The surface this binder covers on its target, the preprotein translocase subunit SecB from Bacteroidales, centres on a β-strand with backbone groups free for hydrogen bonding. It also takes in a helix with exposed hydrophobic side chains, parts of other strands and a loop near the end of the chain. The binder is a nanobody (VHH) of 123 residues. None of the designs here has been made or assayed, so every structure and binding effect is a prediction.

Target sequence: MKNKKSDFKEISISLKKIQDCKFYYNLDFKCNQESLKEDKLPYNVIVKYFLSYELEEDLFYINISIIYEEKDNPILEAENRFTFHIKELKKLIKVQSSTSFALEVDFLPTLINVAIGTMRGIIFSRTGSSSLSDYPLPMISMNELTPTDQ

Starting nanobody: QVQLQESGGGLVQAGGSLRLTCALSERSPSLFSMGWFRQPPGKEREFVASLNWIFGSTHYTDSVKGRFTISRDNAENTLYLQMNSLKTEDTAVYYCAAGNSINTRNAKYYDYWGQGTQVTVSS

Here is the predicted structure of the unmutated complex.
């Protein structure tokens, strides 16, 4: 076994491409900005991700889908695909079937946070003159992304 | 297609324990949100507990905190719900669910569901 701490320092990851997949925004939506003291958002924020790979090119894909909705009515939908190059990716993925794989998870939270941070900027840029300008995509709770002591 | 199958339900006296098991037919890293829901008699399905399979984070509805524990076995593609100190109000059909949303408390964010297993807690 090689020294795993040294190997993690040597893992080469770069962001190669960001692709637009979907963007929808209801221009008629209005927030009551004066009554919202950061206690509650007037809508639900839904974050989804889908993972895939291409081993021959050492490519790892993360699709991030962001949905804002009010009582099942969509306000905003944004989906982007993030392409990462991860040197020697086949050593970090254990393929289990044509539809299933296991992944070394130590780097995955970092990549997902990079992608979500980018989604925040995309949403801001496309809605910055709207009533959403005061409510950036929230930071993801540590309870959602990191192990708990429970 | 992913299939989920619950087992481990049954009749138990109040104060007792049960462990529910949810077997997944296959696992994808994109199906990272795992949850347990329950439907008490005559009521709507409600959230019980959830686990993010990738990060290991867990959440519980207030009425089960400290009594129920959600866990997983990566090698067996299995999700568990350990239920201790059971109360009569825990009587319900319990459902296992899987999805790809970090929002885990609402049933609508889960794409795959088991058939359910009955838990009955007698006084």

Residues are numbered sequentially along each chain, without an antibody numbering scheme. Mutations are always in the binder, and each candidate is built from and compared with the parent, the best design up to that point.

Problem: What happens when Ser30Ile in CDR1 is combined with Asn103His in CDR3?

Solution: Predicted affinity decreases sharply, and the binder cannot be placed reliably. In the parent, Ser30 hydrogen-bonds to the backbone of target Leu51, and Asn103 to that of target Val45 and Val47. Isoleucine has no hydroxyl and histidine presents its polar atoms differently, so either could loosen the hold on the strand.

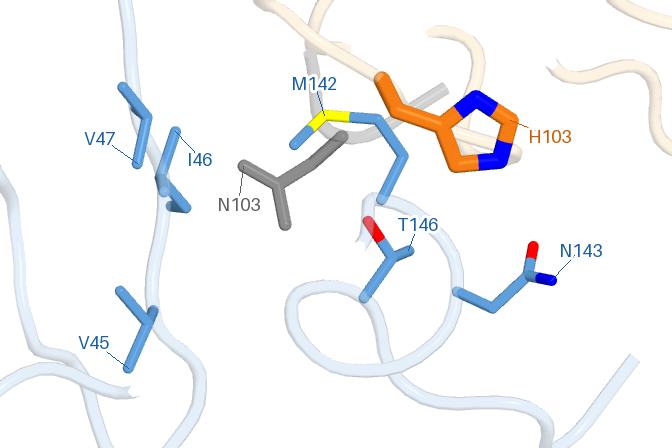
Asn103His near target Val45, Ile46 and Val47, with the old side chain gray, the new one orange and target residues blue. In every panel, a dashed line is a polar contact in that particular model; the description keeps to bonds found in a majority of the models.

Problem: How does Arg27Tyr in CDR1 affect binding?

Solution: It is predicted to be tolerated, and the parent stays. Position 27 hydrogen-bonds to target Ser100 through its backbone, which tyrosine preserves. The ring also rests against target Phe101 and Ala102, without evident benefit.

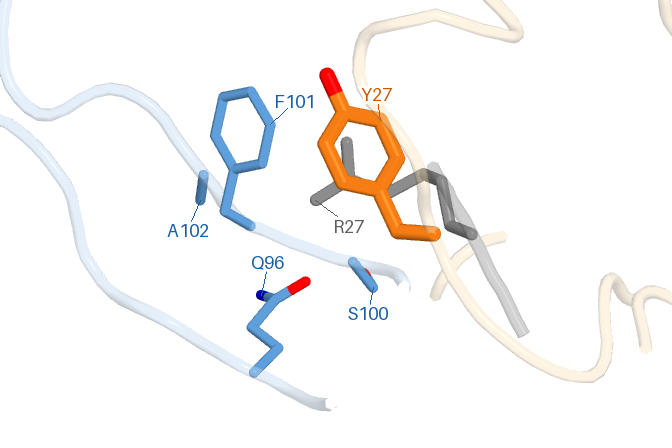
Arg27Tyr beside target Ser100, Phe101 and Ala102.

Problem: What do Asn100Phe and Asn103Ser do together in CDR3?

Solution: The pair is predicted to be severely damaging, leaving no trustworthy model of the complex. The parent's Asn100 lies against target Lys48 and pairs backbone to backbone with Tyr49, while Asn103 holds the same strand further along. A bulky ring at one site and a shortened side chain at the other may upset this pairing.

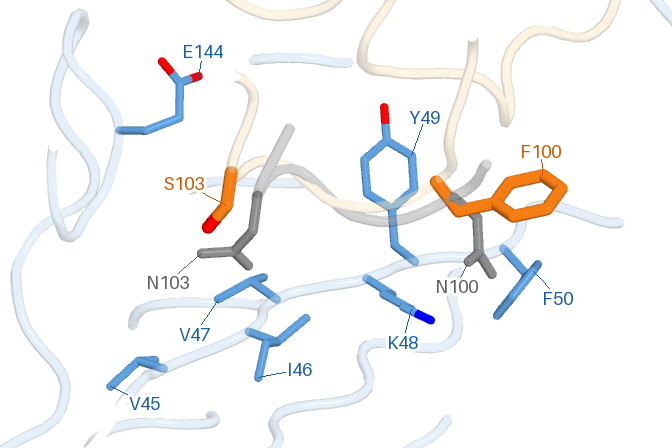
Asn103Ser and Asn100Phe along the target strand from Val45 to Phe50.

Problem: What follows from Ile54Ala and Phe55Ala in CDR2?

Solution: These mutations are predicted to diminish binding. Ile54 contacts target Tyr49 and Leu108, and Phe55 covers Pro109 and Ile112 on the helix. Ala54 keeps no stable contact, and Ala55 meets target Thr146 instead. Binder Asn100 gains a hydrogen bond to the Tyr49 backbone, but the lost hydrophobic burial probably outweighs it.

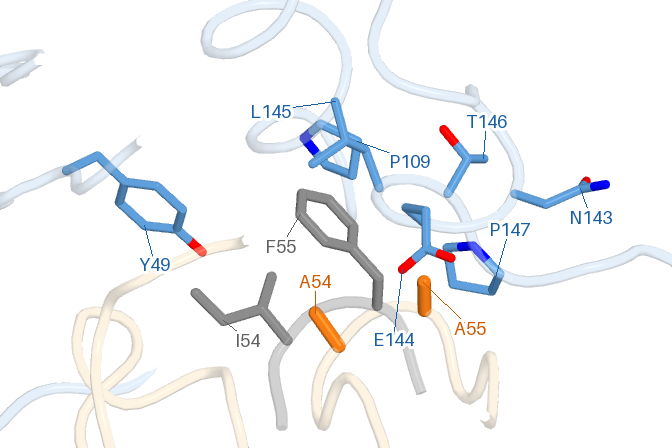
Phe55Ala and Ile54Ala with target Tyr49, Pro109 and Thr146.

Problem: What does Asn103Ser do alone?

Solution: Predicted affinity decreases. Serine only grazes target Val45 to Val47, apparently too short to make asparagine's hydrogen bonds, and binder Ser101 loses its bond to the Val47 backbone too. The drop is smaller than with Asn100Phe included, suggesting that the phenylalanine adds harm of its own.

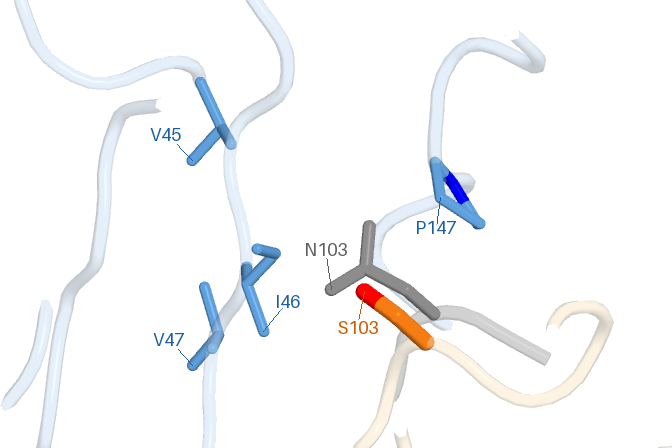
Asn103Ser beside target Val45, Ile46 and Val47.

Problem: How does the binder respond to Asn52Ser in CDR2?

Solution: The mutation is predicted to be damaging. Asn52 only brushes target Tyr49, and serine has no lasting target contact. So faint a contact hardly explains the result; asparagine may help to shape the loop.

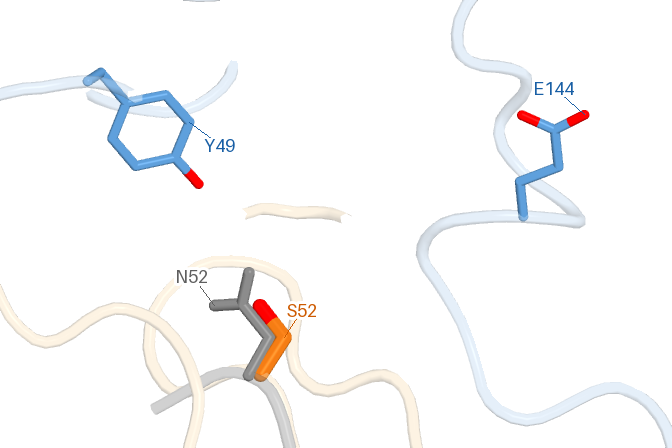
Asn52Ser near target Tyr49 and Glu144.

Problem: What is the effect of Ser101Trp with Tyr109Arg in CDR3?

Solution: They are predicted to diminish binding greatly, and no dependable arrangement emerges. In the parent, Ser101 hydrogen-bonds to the backbone of target Val47, while Tyr109 leans on target Ile46 and bonds to Glu69. Tryptophan may crowd the strand, and arginine, though complementary in charge to Glu69, lacks the aromatic ring. Their effects cannot be separated.

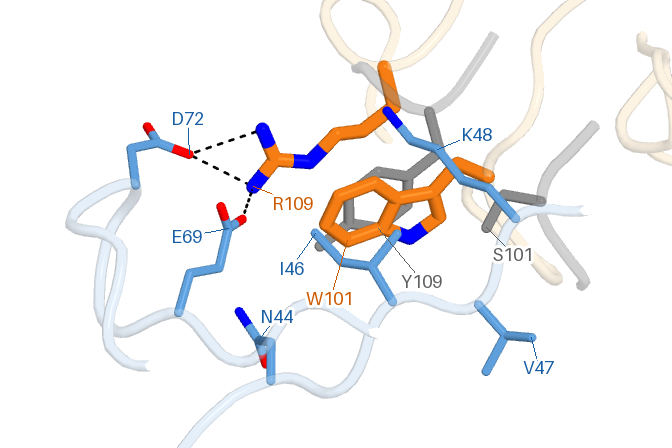
Ser101Trp and Tyr109Arg with target Ile46, Val47, Lys48 and Glu69.

Problem: How does Ile102Pro in CDR3 fare?

Solution: Predicted affinity decreases steeply, with the binder's position left uncertain. Ile102 pairs its backbone with target Val47 and nestles among Val47, Tyr49 and Ile140. Proline has no backbone NH and restricts the chain's shape, so it probably breaks this strand-like pairing.

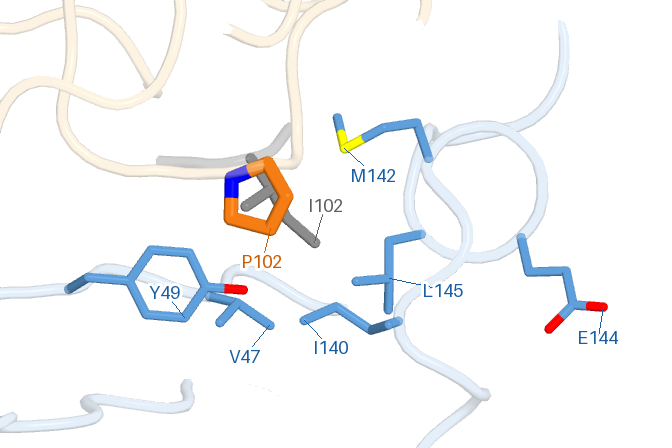
Ile102Pro among target Val47, Tyr49 and Ile140.

Problem: What comes of Phe32Leu in CDR1?

Solution: It is predicted to be advantageous, and this candidate becomes the parent. Leucine contacts target Tyr49 as phenylalanine did, but binder Ser33 now hydrogen-bonds to that tyrosine through backbone and side chain, and binder Asn100 adds a bond to its backbone. The smaller hydrophobic residue plausibly lets the loops settle closer.

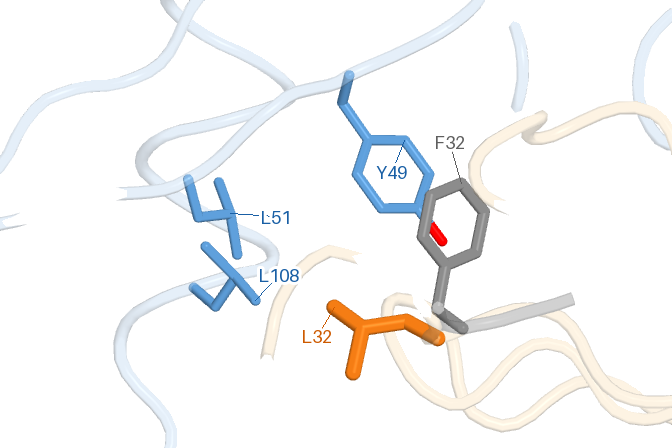
Phe32Leu with target Tyr49, Leu51 and Leu108.

Problem: What do Ser28Asp and Leu32Pro do in CDR1?

Solution: Together they are predicted to diminish binding. Position 28 remains peripheral, near target Thr99. Pro32 still touches target Tyr49, but binder Ser33 loses its hydrogen bonds there, and new packing by binder Arg27, Ser101 and Leu-sized Ile102 does not compensate. Proline may distort the loop, although it is not tested alone.

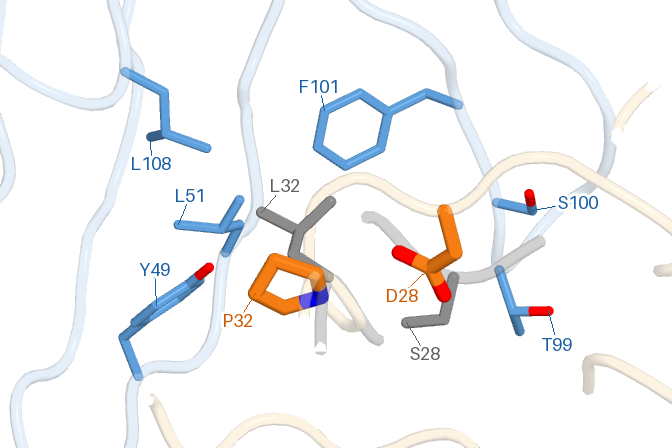
Leu32Pro and Ser28Asp with target Tyr49, Thr99, Ser100 and Phe101.

Problem: What happens with Ile54Val in CDR2 and Ser101Ala in CDR3?

Solution: Predicted affinity decreases. Ala101 lacks the hydroxyl that bonds to the backbone of target Val47, and Val54 trades target Pro109 and Ile112 for Leu108. The binder shifts, with Phe55 and Ile102 leaving target Ile140 for other residues of that loop, and Ser33 losing its backbone bond to target Tyr49. Either mutation could be responsible.

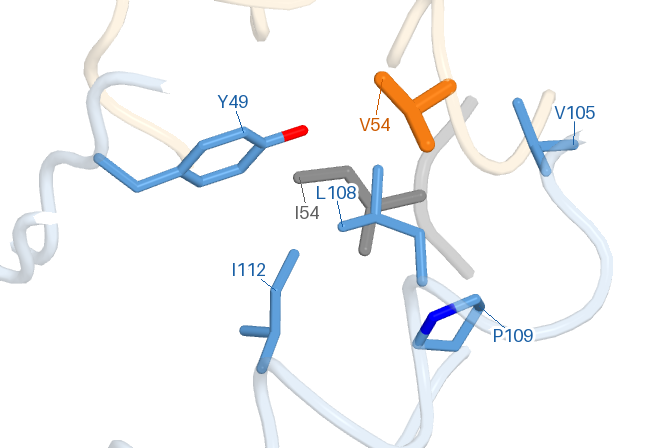
Ile54Val with target Tyr49, Leu108, Pro109 and Ile112.

Problem: How do Ser28Ala in CDR1 and Asn100Asp in CDR3 affect binding?

Solution: The combination is predicted to be highly damaging. Ala28, like serine, scarcely reaches target Thr99. Asp100 keeps the backbone pairing with target Tyr49 and gains a salt bridge to Lys48, but loses its side-chain bond to the Tyr49 backbone, likely because a carboxylate cannot donate a hydrogen bond. Binder Ser33 also loses its backbone bond to Tyr49, and Ile54 leaves target Ile112. Position 100 is the likelier cause, though it is not isolated.

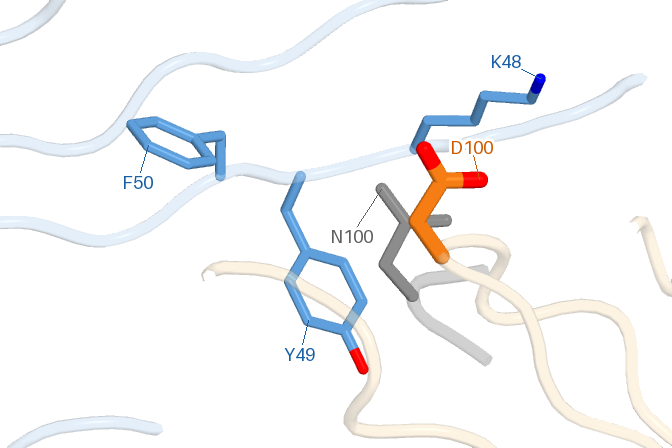
Asn100Asp beside target Lys48, Tyr49 and Phe50.

Problem: What results from Trp53Val in CDR2 with Ile102Tyr in CDR3?

Solution: Predicted affinity decreases drastically, and the complex cannot be modelled with confidence. The parent's Trp53 rests on target Leu103 and Leu108, a span that valine may be too small to cover. Tyrosine, in turn, may be too large for the space Ile102 fills among target Val47, Tyr49 and Ile140.

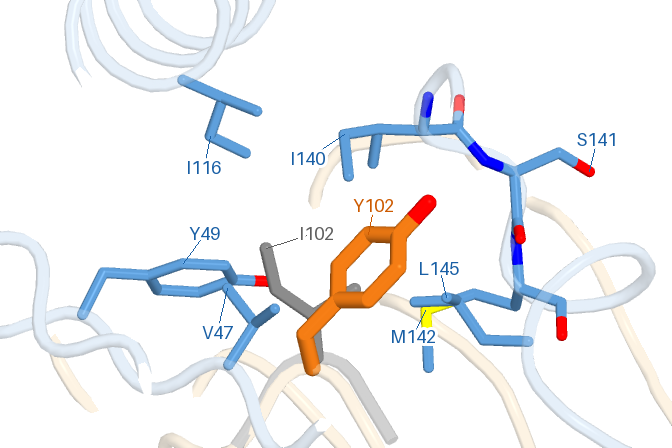
Ile102Tyr among target Val47, Tyr49, Ile140 and Leu145.

Problem: What does Arg27Pro do in CDR1?

Solution: It is predicted to be tolerated, and is not carried forward. The backbone hydrogen bond to target Ser100 disappears, leaving proline in only glancing contact with Thr99 and Ser100. That bond therefore seems to contribute little.

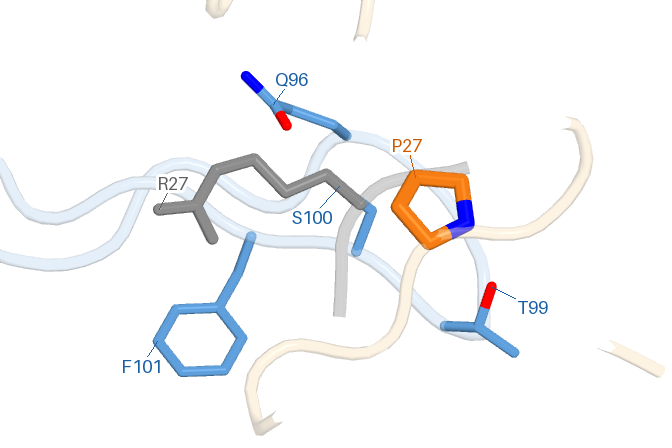
Arg27Pro near target Thr99, Ser100 and Phe101.

Problem: What is the effect of Ser28Asp in CDR1 with Ile102Leu in CDR3?

Solution: The pair is predicted to boost binding, and both mutations join Phe32Leu in the new parent. Asp28 stays at the fringe by target Thr99. Leu102 retains the backbone pairing with target Val47 and the contacts with Val47 and Tyr49, while reaching Leu145 instead of Ile140. Binder Asn100 now also lies against Tyr49. Leucine's different branching may fit better here, but neither mutation is tested alone.

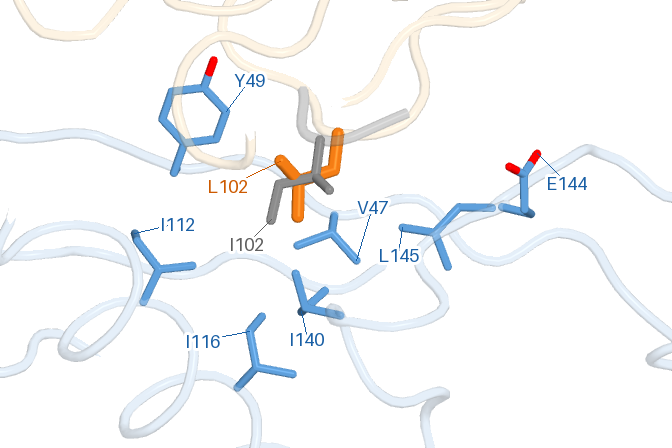
Ile102Leu among target Val47, Tyr49, Ile140 and Leu145.

Problem: How does Ile54Val fare by itself?

Solution: It is predicted to diminish binding greatly. Valine, a carbon smaller, keeps target Tyr49, Pro109 and Ile112 but loses Leu108. Binder Leu32 and Ser33 lose backbone hydrogen bonds to Tyr49, and Phe55 leaves Ile112. Isoleucine's extra bulk may brace the loops between strand and helix.

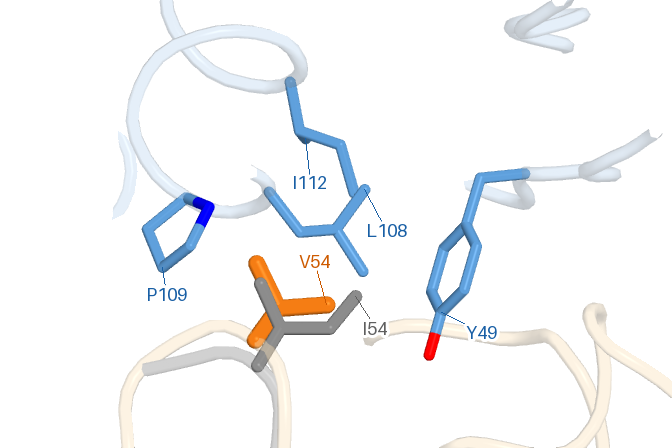
Ile54Val beside target Tyr49, Leu108, Pro109 and Ile112.

Problem: What happens when Ser30Asn in CDR1 accompanies Ile54Val?

Solution: Predicted affinity decreases, though less than with Ile54Val alone. Asn30 preserves the hydrogen bond to the backbone of target Leu51 and adds contact with Phe50 and Leu51, which may soften the loss. Val54 now keeps the helix but loses target Tyr49. Binder Ser33 gives up its backbone bond to Tyr49, and Asn103 its bond to the backbone of target Leu145.

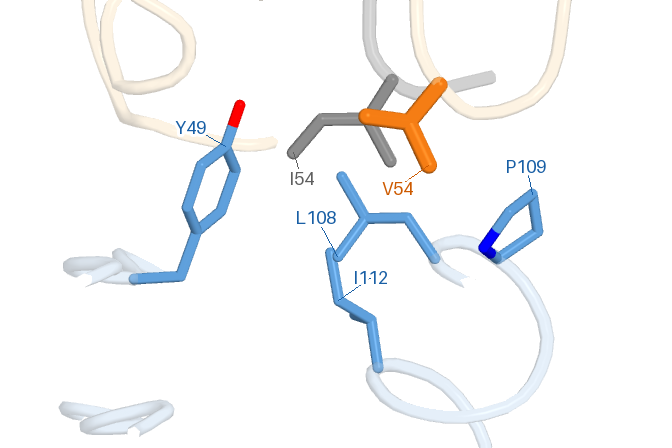
Ile54Val with target Tyr49 and the helix residues Leu108, Pro109 and Ile112.

The best design overall carries Ser28Asp, Phe32Leu and Ile102Leu. Its predicted binding is far stronger than that of the starting nanobody, with moderate confidence in the modelled interface.

Final nanobody: QVQLQESGGGLVQAGGSLRLTCALSERDPSLLSMGWFRQPPGKEREFVASLNWIFGSTHYTDSVKGRFTISRDNAENTLYLQMNSLKTEDTAVYYCAAGNSLNTRNAKYYDYWGQGTQVTVSS

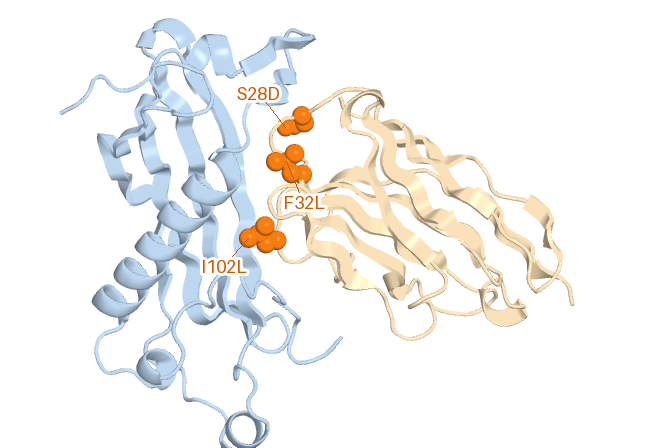
The final complex, with the target pale blue, the binder pale orange and the side chains that differ from the start as orange spheres.

The predictions favor a binder that hydrogen-bonds along the target strand from Val45 to Leu51. Binder positions 100 and 102 supply the backbone pairing, supported by small polar side chains: Ser30, Ser33, Asn100, Ser101 and Asn103. Target Tyr49 is the hub, and medium-sized aliphatic residues suit it, with leucine at binder positions 32 and 102.

Toward the target helix, the predictions favor keeping large hydrophobic side chains in CDR2: Trp53, Phe55 and especially Ile54, which spans strand and helix. The neighbouring Asn52 is also best retained. Binder Lys108 forms salt bridges with target Glu69 and Asp72, and Tyr109 bonds to Glu69, although neither is probed alone. Position 27 accepts quite different residues.

The predictions argue against proline at binder position 102 and against shortening Ile54 or Asn103. Less certainly, since these changes come paired with others, they disfavor aromatic rings at positions 100 to 103, proline at 32, and exchanging the hydrogen-bond donor at 100 for a salt bridge.